# Redesigning a minibinder against RecO

The starting design is a helical minibinder of 74 residues, set against the repair protein RecO from the Parcubacteria group. The target sequence may cover just one domain.

Starting design: SKEKKEKIIKKLKKKAKKLIKETLNPKNPEKIVDEVFEYFDQDFIFRFVDFKSLSAENLKQFLKTMLKAYLKSQ

Target: MRAQGIVIKRIDVGEYNQIIHFYTEHQGKLAILAKSVKKHSSLQAAHLEPFNLVDFRIITSANLPIIASAQSLENFLGIKSNLTKQALGFLLLECFDRLVYENEYDPSLWEWLLRRLHRLEQCSNTVTDLAVVGEEIKSELPVVLGYNRQLNDQELEFLLSSLSARRFASLQFIQSMLE

Predicted structure:
């Protein structure tokens, strides 16, 4: 099977393998085993970095599907090289990892995530412009997740705090960067 | 590897201790460093940045932001 997805996180499995978590265009969230991706000879490692838009093929197996091939279509190097963009980008990925259910297919979520990553990539690195992008994400995210209205900062923090104190700390980290 | 991550965390704590002494000059800077790094777990820290490739200024900004966010949360 062939698919496109955004890498939302990677989990080490043994010395050389990883489980790659994607949000995909047509199948929602997928967890896929990448064999030998941490070996020095691996050609796949650079294609499977967080934020990357990846075109990949999978082979079914008894447990997790296995990556047969992967090629990044977009690497979002601007996000990866700027600390404030990384903070905002990882907020997006963490929200999709923790708040989007695996059986939830929503093409508007896919289009929204990709649009937000492009907006963030193309934004200037000034604090003023990045603060605007940050407020856009905070106002839009609850609606895209199905709340049918904007949430204020306190309500958003309550929604996210169900995950851990680390999620609440992530919002305070971002606020501290944008002040 | 776990050993590599522990070495990186140890180096980060040493730099954070220096920053905390310079900005707050507290009686027990090691305690504050430990509290900040407990508030943020290792997965959060490593997800954010590749510390081997960061300039000294980007790493300093990262540590300052962690301290600021921790202090505001208290």
């Amino acid at each position: 099977m062939r698919a496109q997805g955004i890498v939302i996180k990677r989990i080490d499995v043994g010395e050389y393998n990883q489980i790659i978590h994607f949000y995909t265009e047509h199948q929602g969230k997928l967890a896929i085993l990448a064999k030998s991706v941490k070996k020095h000879s691996s050609l796949q490692a650079a294609h499977l970095e967080p934020f990357n838009l990846v075109d990949f093929r999978i082979i079914t197996s008894a447990n997790l599907p296995i990556i047969a091939s992967a090629q990044s279509l977009e690497n979002f190097l601007g996000i990866k090289s700027n600390l404030t963009k990384q903070a905002l980008g990882f907020l997006l990925l963490e929200c999709f990892d923790r708040l989007v259910y695996e059986n939830e297919y929503d093409p508007s979520l896919w289009e929204w995530l990709l649009r937000r990553l492009h907006r963030l990539e193309q934004c200037s690195n000034t604090v003023t412009d990045l603060a605007v992008v940050g407020e856009e994400i905070k106002s839009e995210l609850p609606v895209v997740l199905g709340y049918n209205r904007q949430l204020n900062d306190q309500e958003l923090e309550f929604l996210l705090s169900s995950l851990s104190a680390r999620r609440f700390a992530s919002l305070q980290f971002i606020q501290s960067m944008l002040e | 590897s776990k050993e590599k991550k522990e070495k990186i965390i140890k180096k980060l704590k040493k730099k954070a201790k220096k920053l905390i002494k310079e900005t707050l000059n507290p009686k027990n800077p090691e305690k504050i460093v430990d509290e900040v790094f407990e508030y943020f777990d290792q997965d959060f820290i490593f997800r954010f940045v590749d510390f081997k490739s960061l300039s000294a200024e980007n790493l300093k900004q990262f540590l300052k932001t962690m301290l600021k966010a921790y202090l505001k949360s208290q």

The binder's third and fourth helices lie against a largely hydrophobic surface that includes target L83, A87, F90 and F173. At the edges, binder D41 and K72 form salt bridges with target R166 and E179.

All structures and changes in binding described here come from computation, not experiment. Each mutant carries replacements in the binder and is compared with the baseline, the best design so far.

## D41Q

Problem: Binder D41, in a loop, forms a salt bridge with target R166. What happens when it becomes glutamine?

Solution: The mutant is predicted to bind more weakly, and the baseline stays. The model cannot place it reliably, so its contacts are unknown. Glutamine can hydrogen-bond but lacks the negative charge that probably suits this arginine.

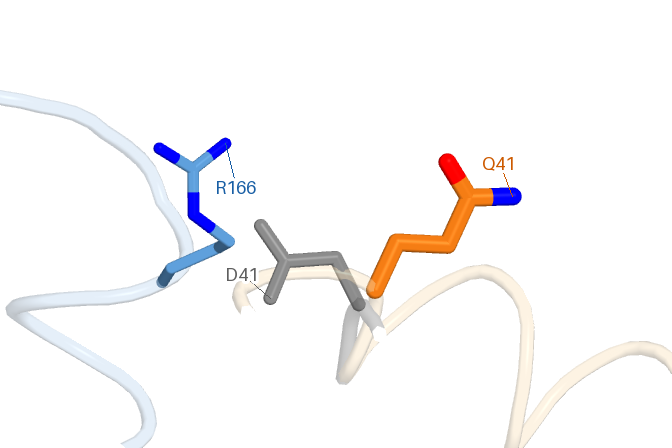
D41Q is overlaid on the earlier pose near target R166, with the old side chain gray, the new one orange and target residues blue. These views use one predicted model apiece and draw its polar contacts as dashes; only those that persist from model to model count as bonds in the text.

## F44L

Problem: Binder F44, on the third helix, rests against target S170 and F173. How does leucine fare here?

Solution: The replacement is predicted to be very damaging and is dropped. No dependable pose emerges. Leucine is hydrophobic too, but may be unable to cover the same surface as a broad, flat ring.

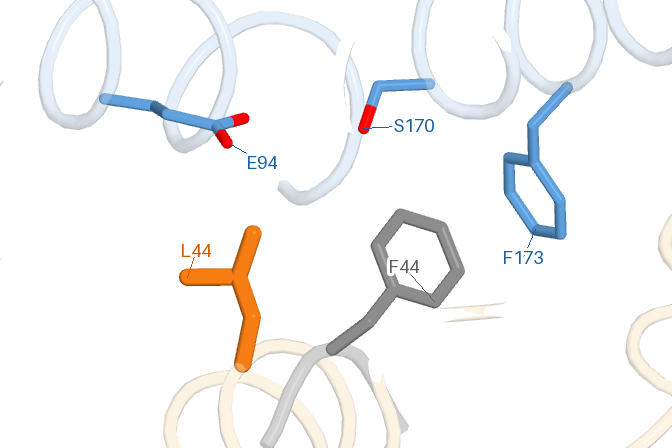
F44L is overlaid on the earlier pose beside target E94, S170 and F173.

## A16L and S53T

Problem: Neither binder A16, on the first helix, nor S53, in a loop, keeps steady contact with the target. What do leucine and threonine do in their places?

Solution: The pair is expected to help, and this mutant becomes the baseline. T53 hydrogen-bonds to the backbone of target K80, and the backbone of binder Y39 gains a hydrogen bond to target R167. L16 makes no lasting target contact. Threonine may steady its loop and leucine the fold, but their contributions cannot be separated.

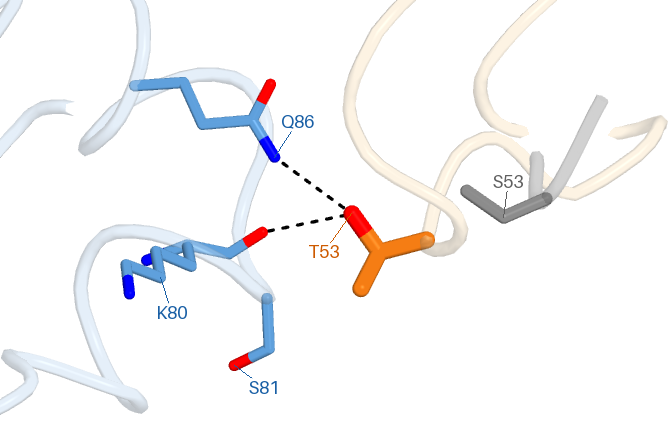
S53T appears with target K80, S81 and Q86, the old binder overlaid on the new pose.

## R47S and M66P

Problem: Binder R47 lies against target F90 and E94, forming a salt bridge with the latter, while binder M66 touches target F173. What follows from serine and proline here?

Solution: By the model, this mutant is much less likely to bind, so the baseline holds. Its placement is uncertain. Serine gives up arginine's reach and charge, and proline, lacking a backbone NH, probably disrupts the fourth helix. Either could be responsible.

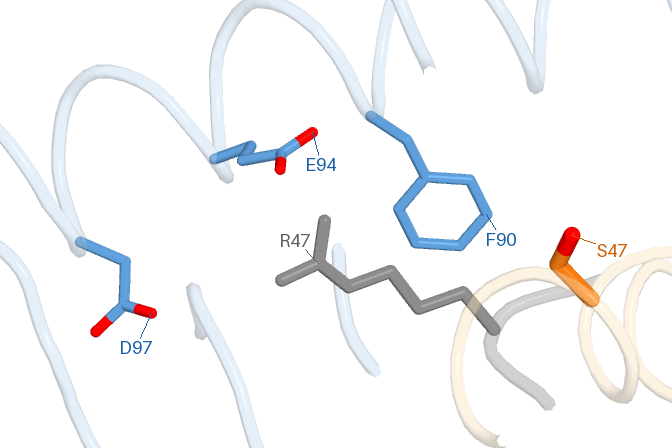
R47S is overlaid on the earlier pose near target F90, E94 and D97.

## F51L

Problem: Binder F51, on the third helix, meets target F51, K80 and F90. What is the effect of leucine?

Solution: Tighter binding is predicted, and F51L joins the baseline. Leucine keeps those partners and adds target P50 and Q86. Binder R47 and D50 gain salt bridges with target D97 and R10, although binder K68 loses one with target E179 and binder D43 approaches the like-charged target D97. A compact, branched side chain may let the helix settle more closely.

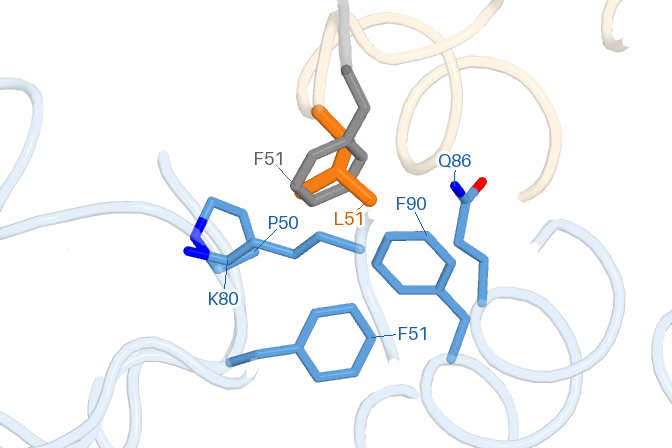
F51L is shown among target P50, F51, K80, Q86 and F90.

## F48M and D50Y

Problem: Binder F48 sits against target L83, Q86, A87 and F90, and binder D50 pairs with target R10. How do methionine and tyrosine compare?

Solution: Together they are expected to hurt, and neither is kept. M48 retains the same neighbours, but Y50 only grazes target R10. Binder L54 gains contact with target L83, while binder R47 and K68 lose packing against target E94 and S176. The missing salt bridge is a plausible cause, though losing the ring at 48 may also matter.

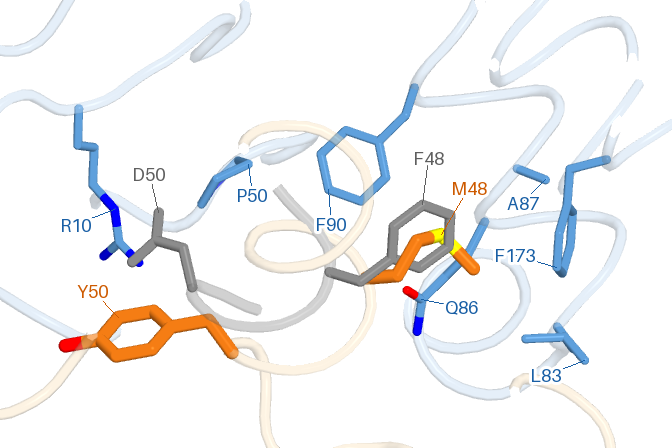
F48M and D50Y are shown with target R10, P50, L83, Q86, A87, F90 and F173.

## A69L and K72R

Problem: Binder A69 touches target Q172, and its backbone hydrogen-bonds to target S176. Binder K72 pairs with target E179. What comes of leucine and arginine at these positions?

Solution: The mutant is predicted to bind far more weakly and is set aside. R72 keeps the salt bridge, and L69 touches target Q172, F173 and S176. However, the backbone hydrogen bond goes, and binder F40 and T65 lose their packing on target F173 and S176, respectively. Despite new polar contacts from binder N58 and K68, leucine may be wedging the surfaces apart. Its effect is not isolated from arginine's.

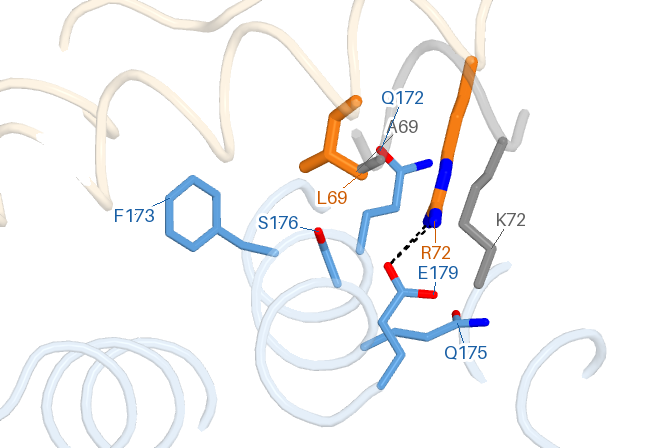
A69L and K72R are shown near target Q172, F173, Q175, S176 and E179.

## N58L and Q61M

Problem: On the fourth helix, binder N58 brushes target S81 and L83, and binder Q61 leans on that same leucine. What happens with leucine at 58 and methionine at 61?

Solution: The pair is predicted to be severely damaging, leaving the baseline unchanged. There is no trustworthy pose to explain why. These positions may be partly exposed to water and so prefer polar side chains, even beside a target leucine.

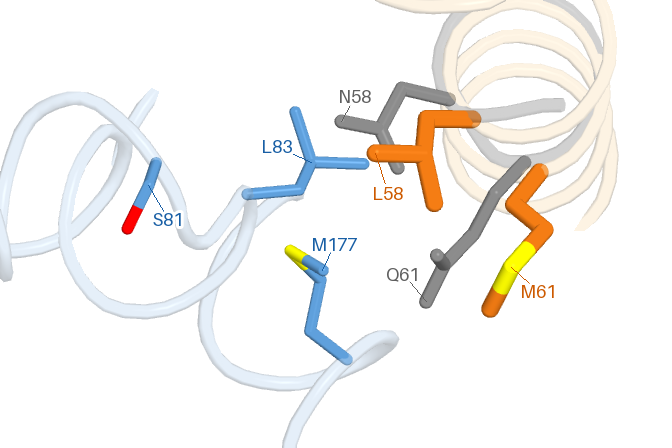
N58L and Q61M are overlaid on the earlier pose by target S81, L83 and M177.

## F40Y and M66Y

Problem: Binder F40 contacts target A169 and F173, and binder M66 also meets target F173. How does tyrosine do at both sites?

Solution: Much weaker binding is predicted, and the mutant is discarded. Y66 still touches target F173, but Y40 retains only target A169. Extra bulk and hydroxyl groups may fit poorly in this nonpolar cluster, though neither replacement is tested alone.

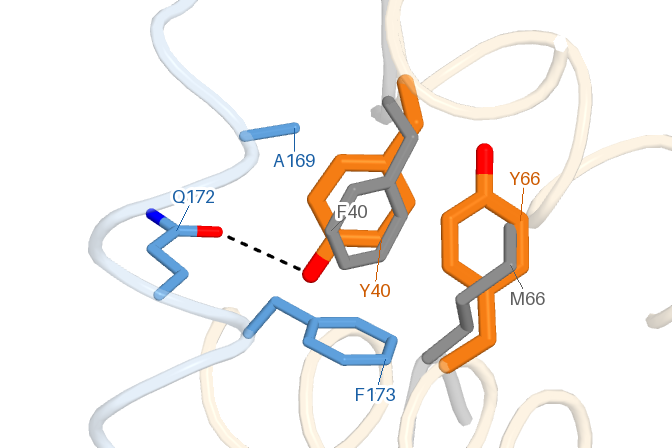
F40Y and M66Y are shown with target A169, Q172 and F173.

## F62L

Problem: Binder F62 spans target L83 and F173. What does leucine change?

Solution: This replacement is expected to hurt and is not carried forward. L62 touches the same partners, so their identity does not explain the result. The smaller side chain may fill the space between them less completely.

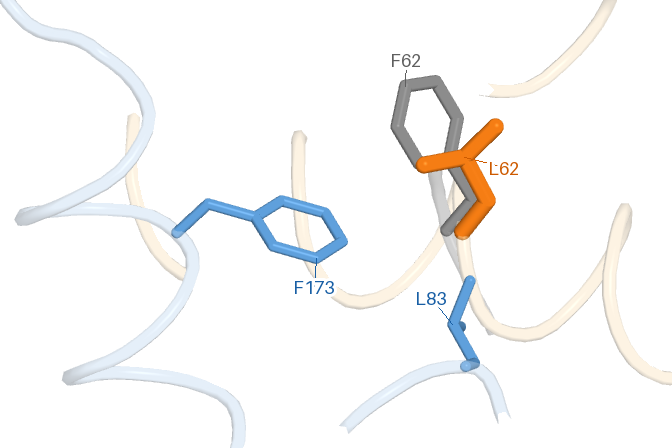
F62L is shown beside target L83 and F173.

## F44N and F48M

Problem: Binder F44 contacts target S170 and F173, while binder F48 contacts target L83, Q86, A87 and F90. What results from asparagine at 44 and methionine at 48?

Solution: The model makes binding far less likely, and the baseline remains. N44 only skims target R98 and R166 to F168, while M48 moves to F44's former partners and binder V49 takes over target L83 and A87. Binder R47 leaves target F90, and binder D50 loses its salt bridge. The helix appears to slip by about a turn. Since M48 stayed in place when paired with Y50, the polar N44 is the likelier trigger.

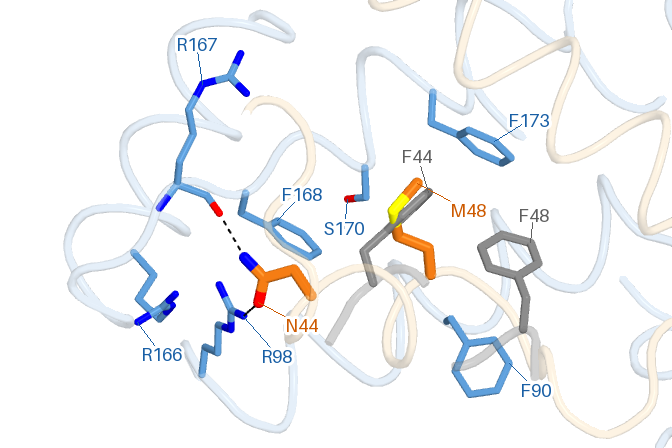
F44N and F48M appear with target F90, R98, R166, R167, F168, S170 and F173, the old binder overlaid on the new pose.

## N25G and S55T

Problem: Binder N25 and S55 lie in loops, without steady target contacts. What do glycine and threonine bring?

Solution: The pair is predicted to be advantageous and enters the baseline. Neither new residue holds a contact with the target, so the interface offers no explanation. One or both may favor a useful loop shape.

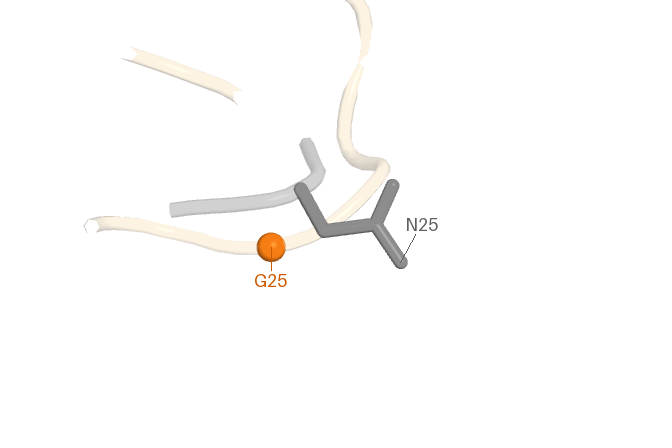
N25G is shown, with no target residue close enough to draw.

## S1G and Q61K

Problem: Binder S1 grazes target D12, and binder Q61 rests on target L83. How does the design respond to glycine and lysine?

Solution: The replacements are predicted to be tolerated, with essentially no change, so the baseline is retained. G1 has no steady contact, K61 touches target L83 and M177, and binder T53 loses packing against target K80. Lysine's carbon chain can probably do glutamine's packing job while its charged tip stays in water.

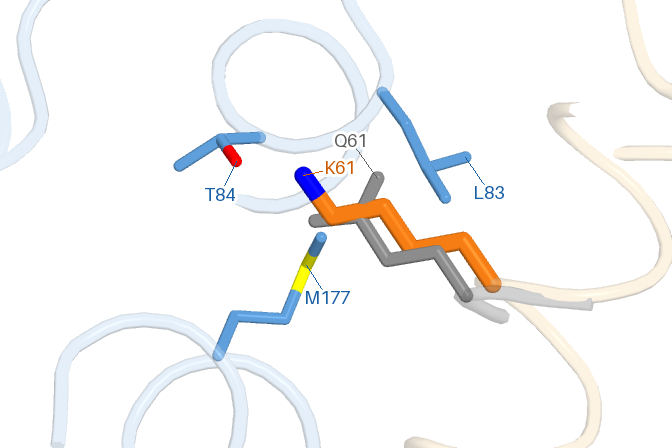
Q61K is shown near target L83, T84 and M177.

## E3K and R47F

Problem: Binder E3 has no steady target contact. Binder R47 lies along target F90 and E94, pairs with target D97 and hydrogen-bonds to the backbone of target I8. What happens with lysine at 3 and phenylalanine at 47?

Solution: The mutant is predicted to bind more weakly and is not adopted. K3 makes no lasting contact. F47 meets target P50, F51, F90 and L93, but cannot make arginine's polar bonds. Binder F44 replaces F48 against target F90, binder L51 leaves target P50, and binder D50 loses its salt bridge. The new packing probably fails to repay these losses, though K3 may contribute.

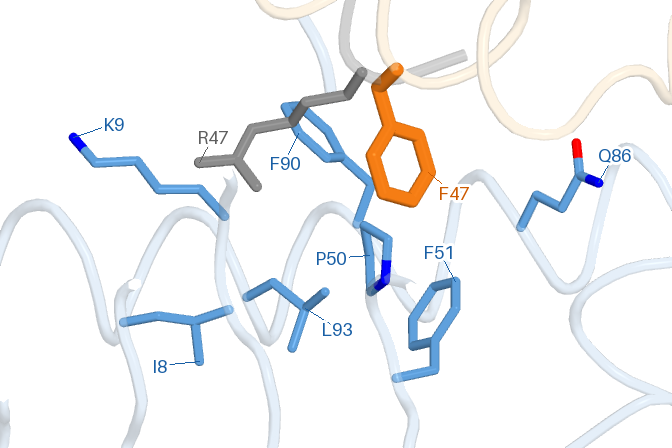
R47F is shown with target I8, K9, P50, F51, Q86, F90 and L93.

## F44Y and D50E

Problem: Binder F44 lies against target S170 and F173, and binder D50 forms a salt bridge with target R10. How do their close relatives, tyrosine and glutamate, perform?

Solution: By the model, binding becomes less likely, so both are dropped. Y44 keeps its partners, and E50 keeps the salt bridge while adding contact with target P50. These contacts leave the decline unexplained. Burying a hydroxyl or ordering a longer side chain could carry a cost.

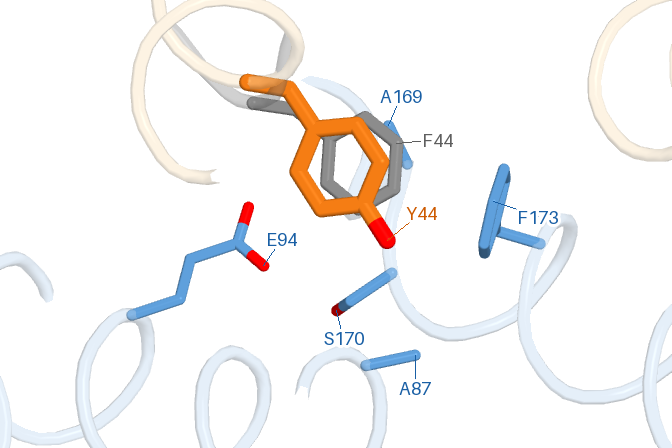
F44Y is shown among target A87, E94, A169, S170 and F173.

## F44L and F62L

Problem: Binder F44 and F62 both touch target F173, and also reach target S170 and L83, respectively. What happens when both become leucine?

Solution: The combination is expected to hurt badly, and the baseline stands. L44 loses target F173, L62 loses target L83, and binder A69 loses its packing on target Q172. Each replacement is also unfavorable alone in the predictions, suggesting that both sites need a ring's reach.

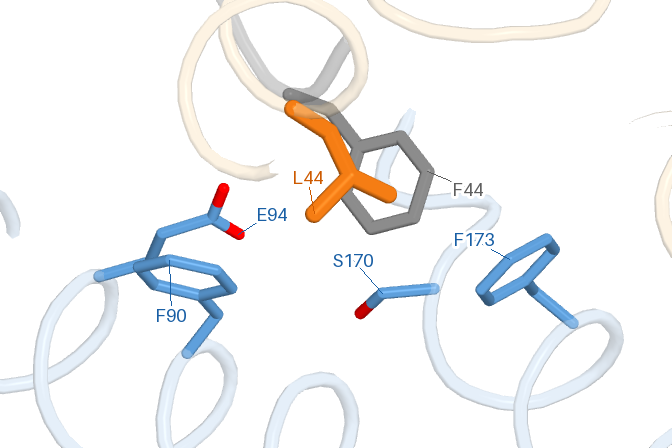
F44L is shown with target F90, E94, S170 and F173.

## K68F and A69M

Problem: Binder K68 lies against target S176 and hydrogen-bonds to its backbone. Binder A69 touches target Q172 and bonds through its own backbone to target S176. How do phenylalanine and methionine fare?

Solution: They are predicted to be highly damaging and are not kept. The model finds no convincing pose. Phenylalanine cannot supply lysine's side-chain hydrogen bond, and methionine may crowd position 69, as suspected for leucine.

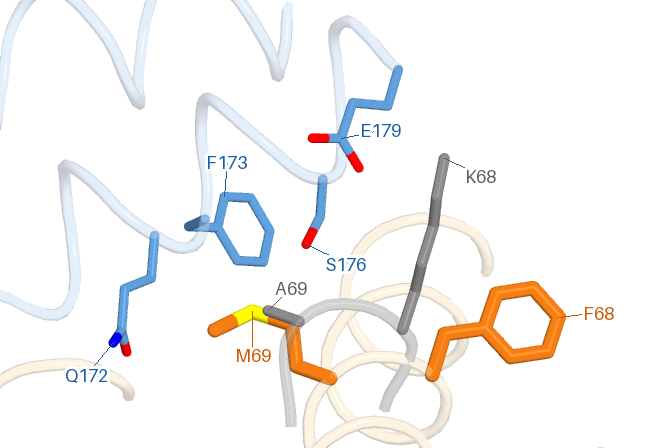
K68F and A69M are shown near target Q172, F173, S176 and E179.

## L51G

Problem: Binder L51 nestles among target P50, F51, K80, Q86 and F90. What is the effect of glycine?

Solution: Predicted binding weakens, so leucine stays. G51 has no steady target contact, although binder T53 gains packing on target Q86 and the backbone of binder S1 bonds to target D12. Glycine probably leaves a hollow and loosens the helix. Of the residues tried here, leucine seems the best fit.

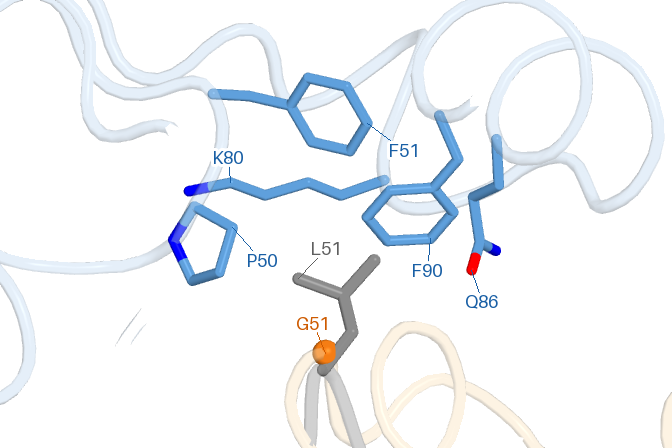
L51G is shown with target P50, F51, K80, Q86 and F90.

## The resulting design

The best design overall carries A16L, N25G, F51L, S53T and S55T. It is predicted to bind much more tightly than the starting design, and its interface is modelled with confidence.

Final design: SKEKKEKIIKKLKKKLKKLIKETLGPKNPEKIVDEVFEYFDQDFIFRFVDLKTLTAENLKQFLKTMLKAYLKSQ

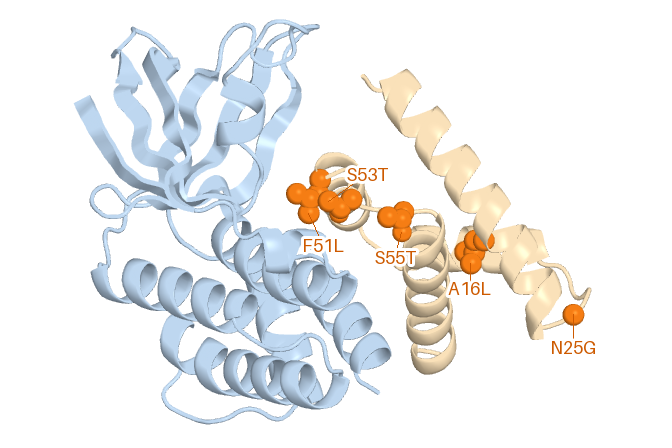
The whole complex is shown with the target pale blue, the binder pale orange and the side chains that differ from the start as orange spheres.

## What this target wants

The predictions favor a hydrophobic centre over target L83, F90 and F173. Phenylalanine at binder positions 44 and 62 has the clearest support, with leucine at 51 against target P50, F51 and F90. Binder F40, F48 and M66 complete this centre, although their replacements are tested only in pairs.

Around it, the model favors matched charges: binder D41 with target R98 and R166, binder R47 with target D97, and binder D50 with target R10. Paired replacements also point to threonine at binder 53, polar residues at 58 and 61, lysine at 68 and a small alanine at 69.

The predictions argue against shrinking the central rings or turning them into tyrosine, removing the charges at 41, 47 or 50, putting proline in the fourth helix, and crowding target Q172 and S176. A side chain that touches more of this target is not necessarily predicted to bind it better.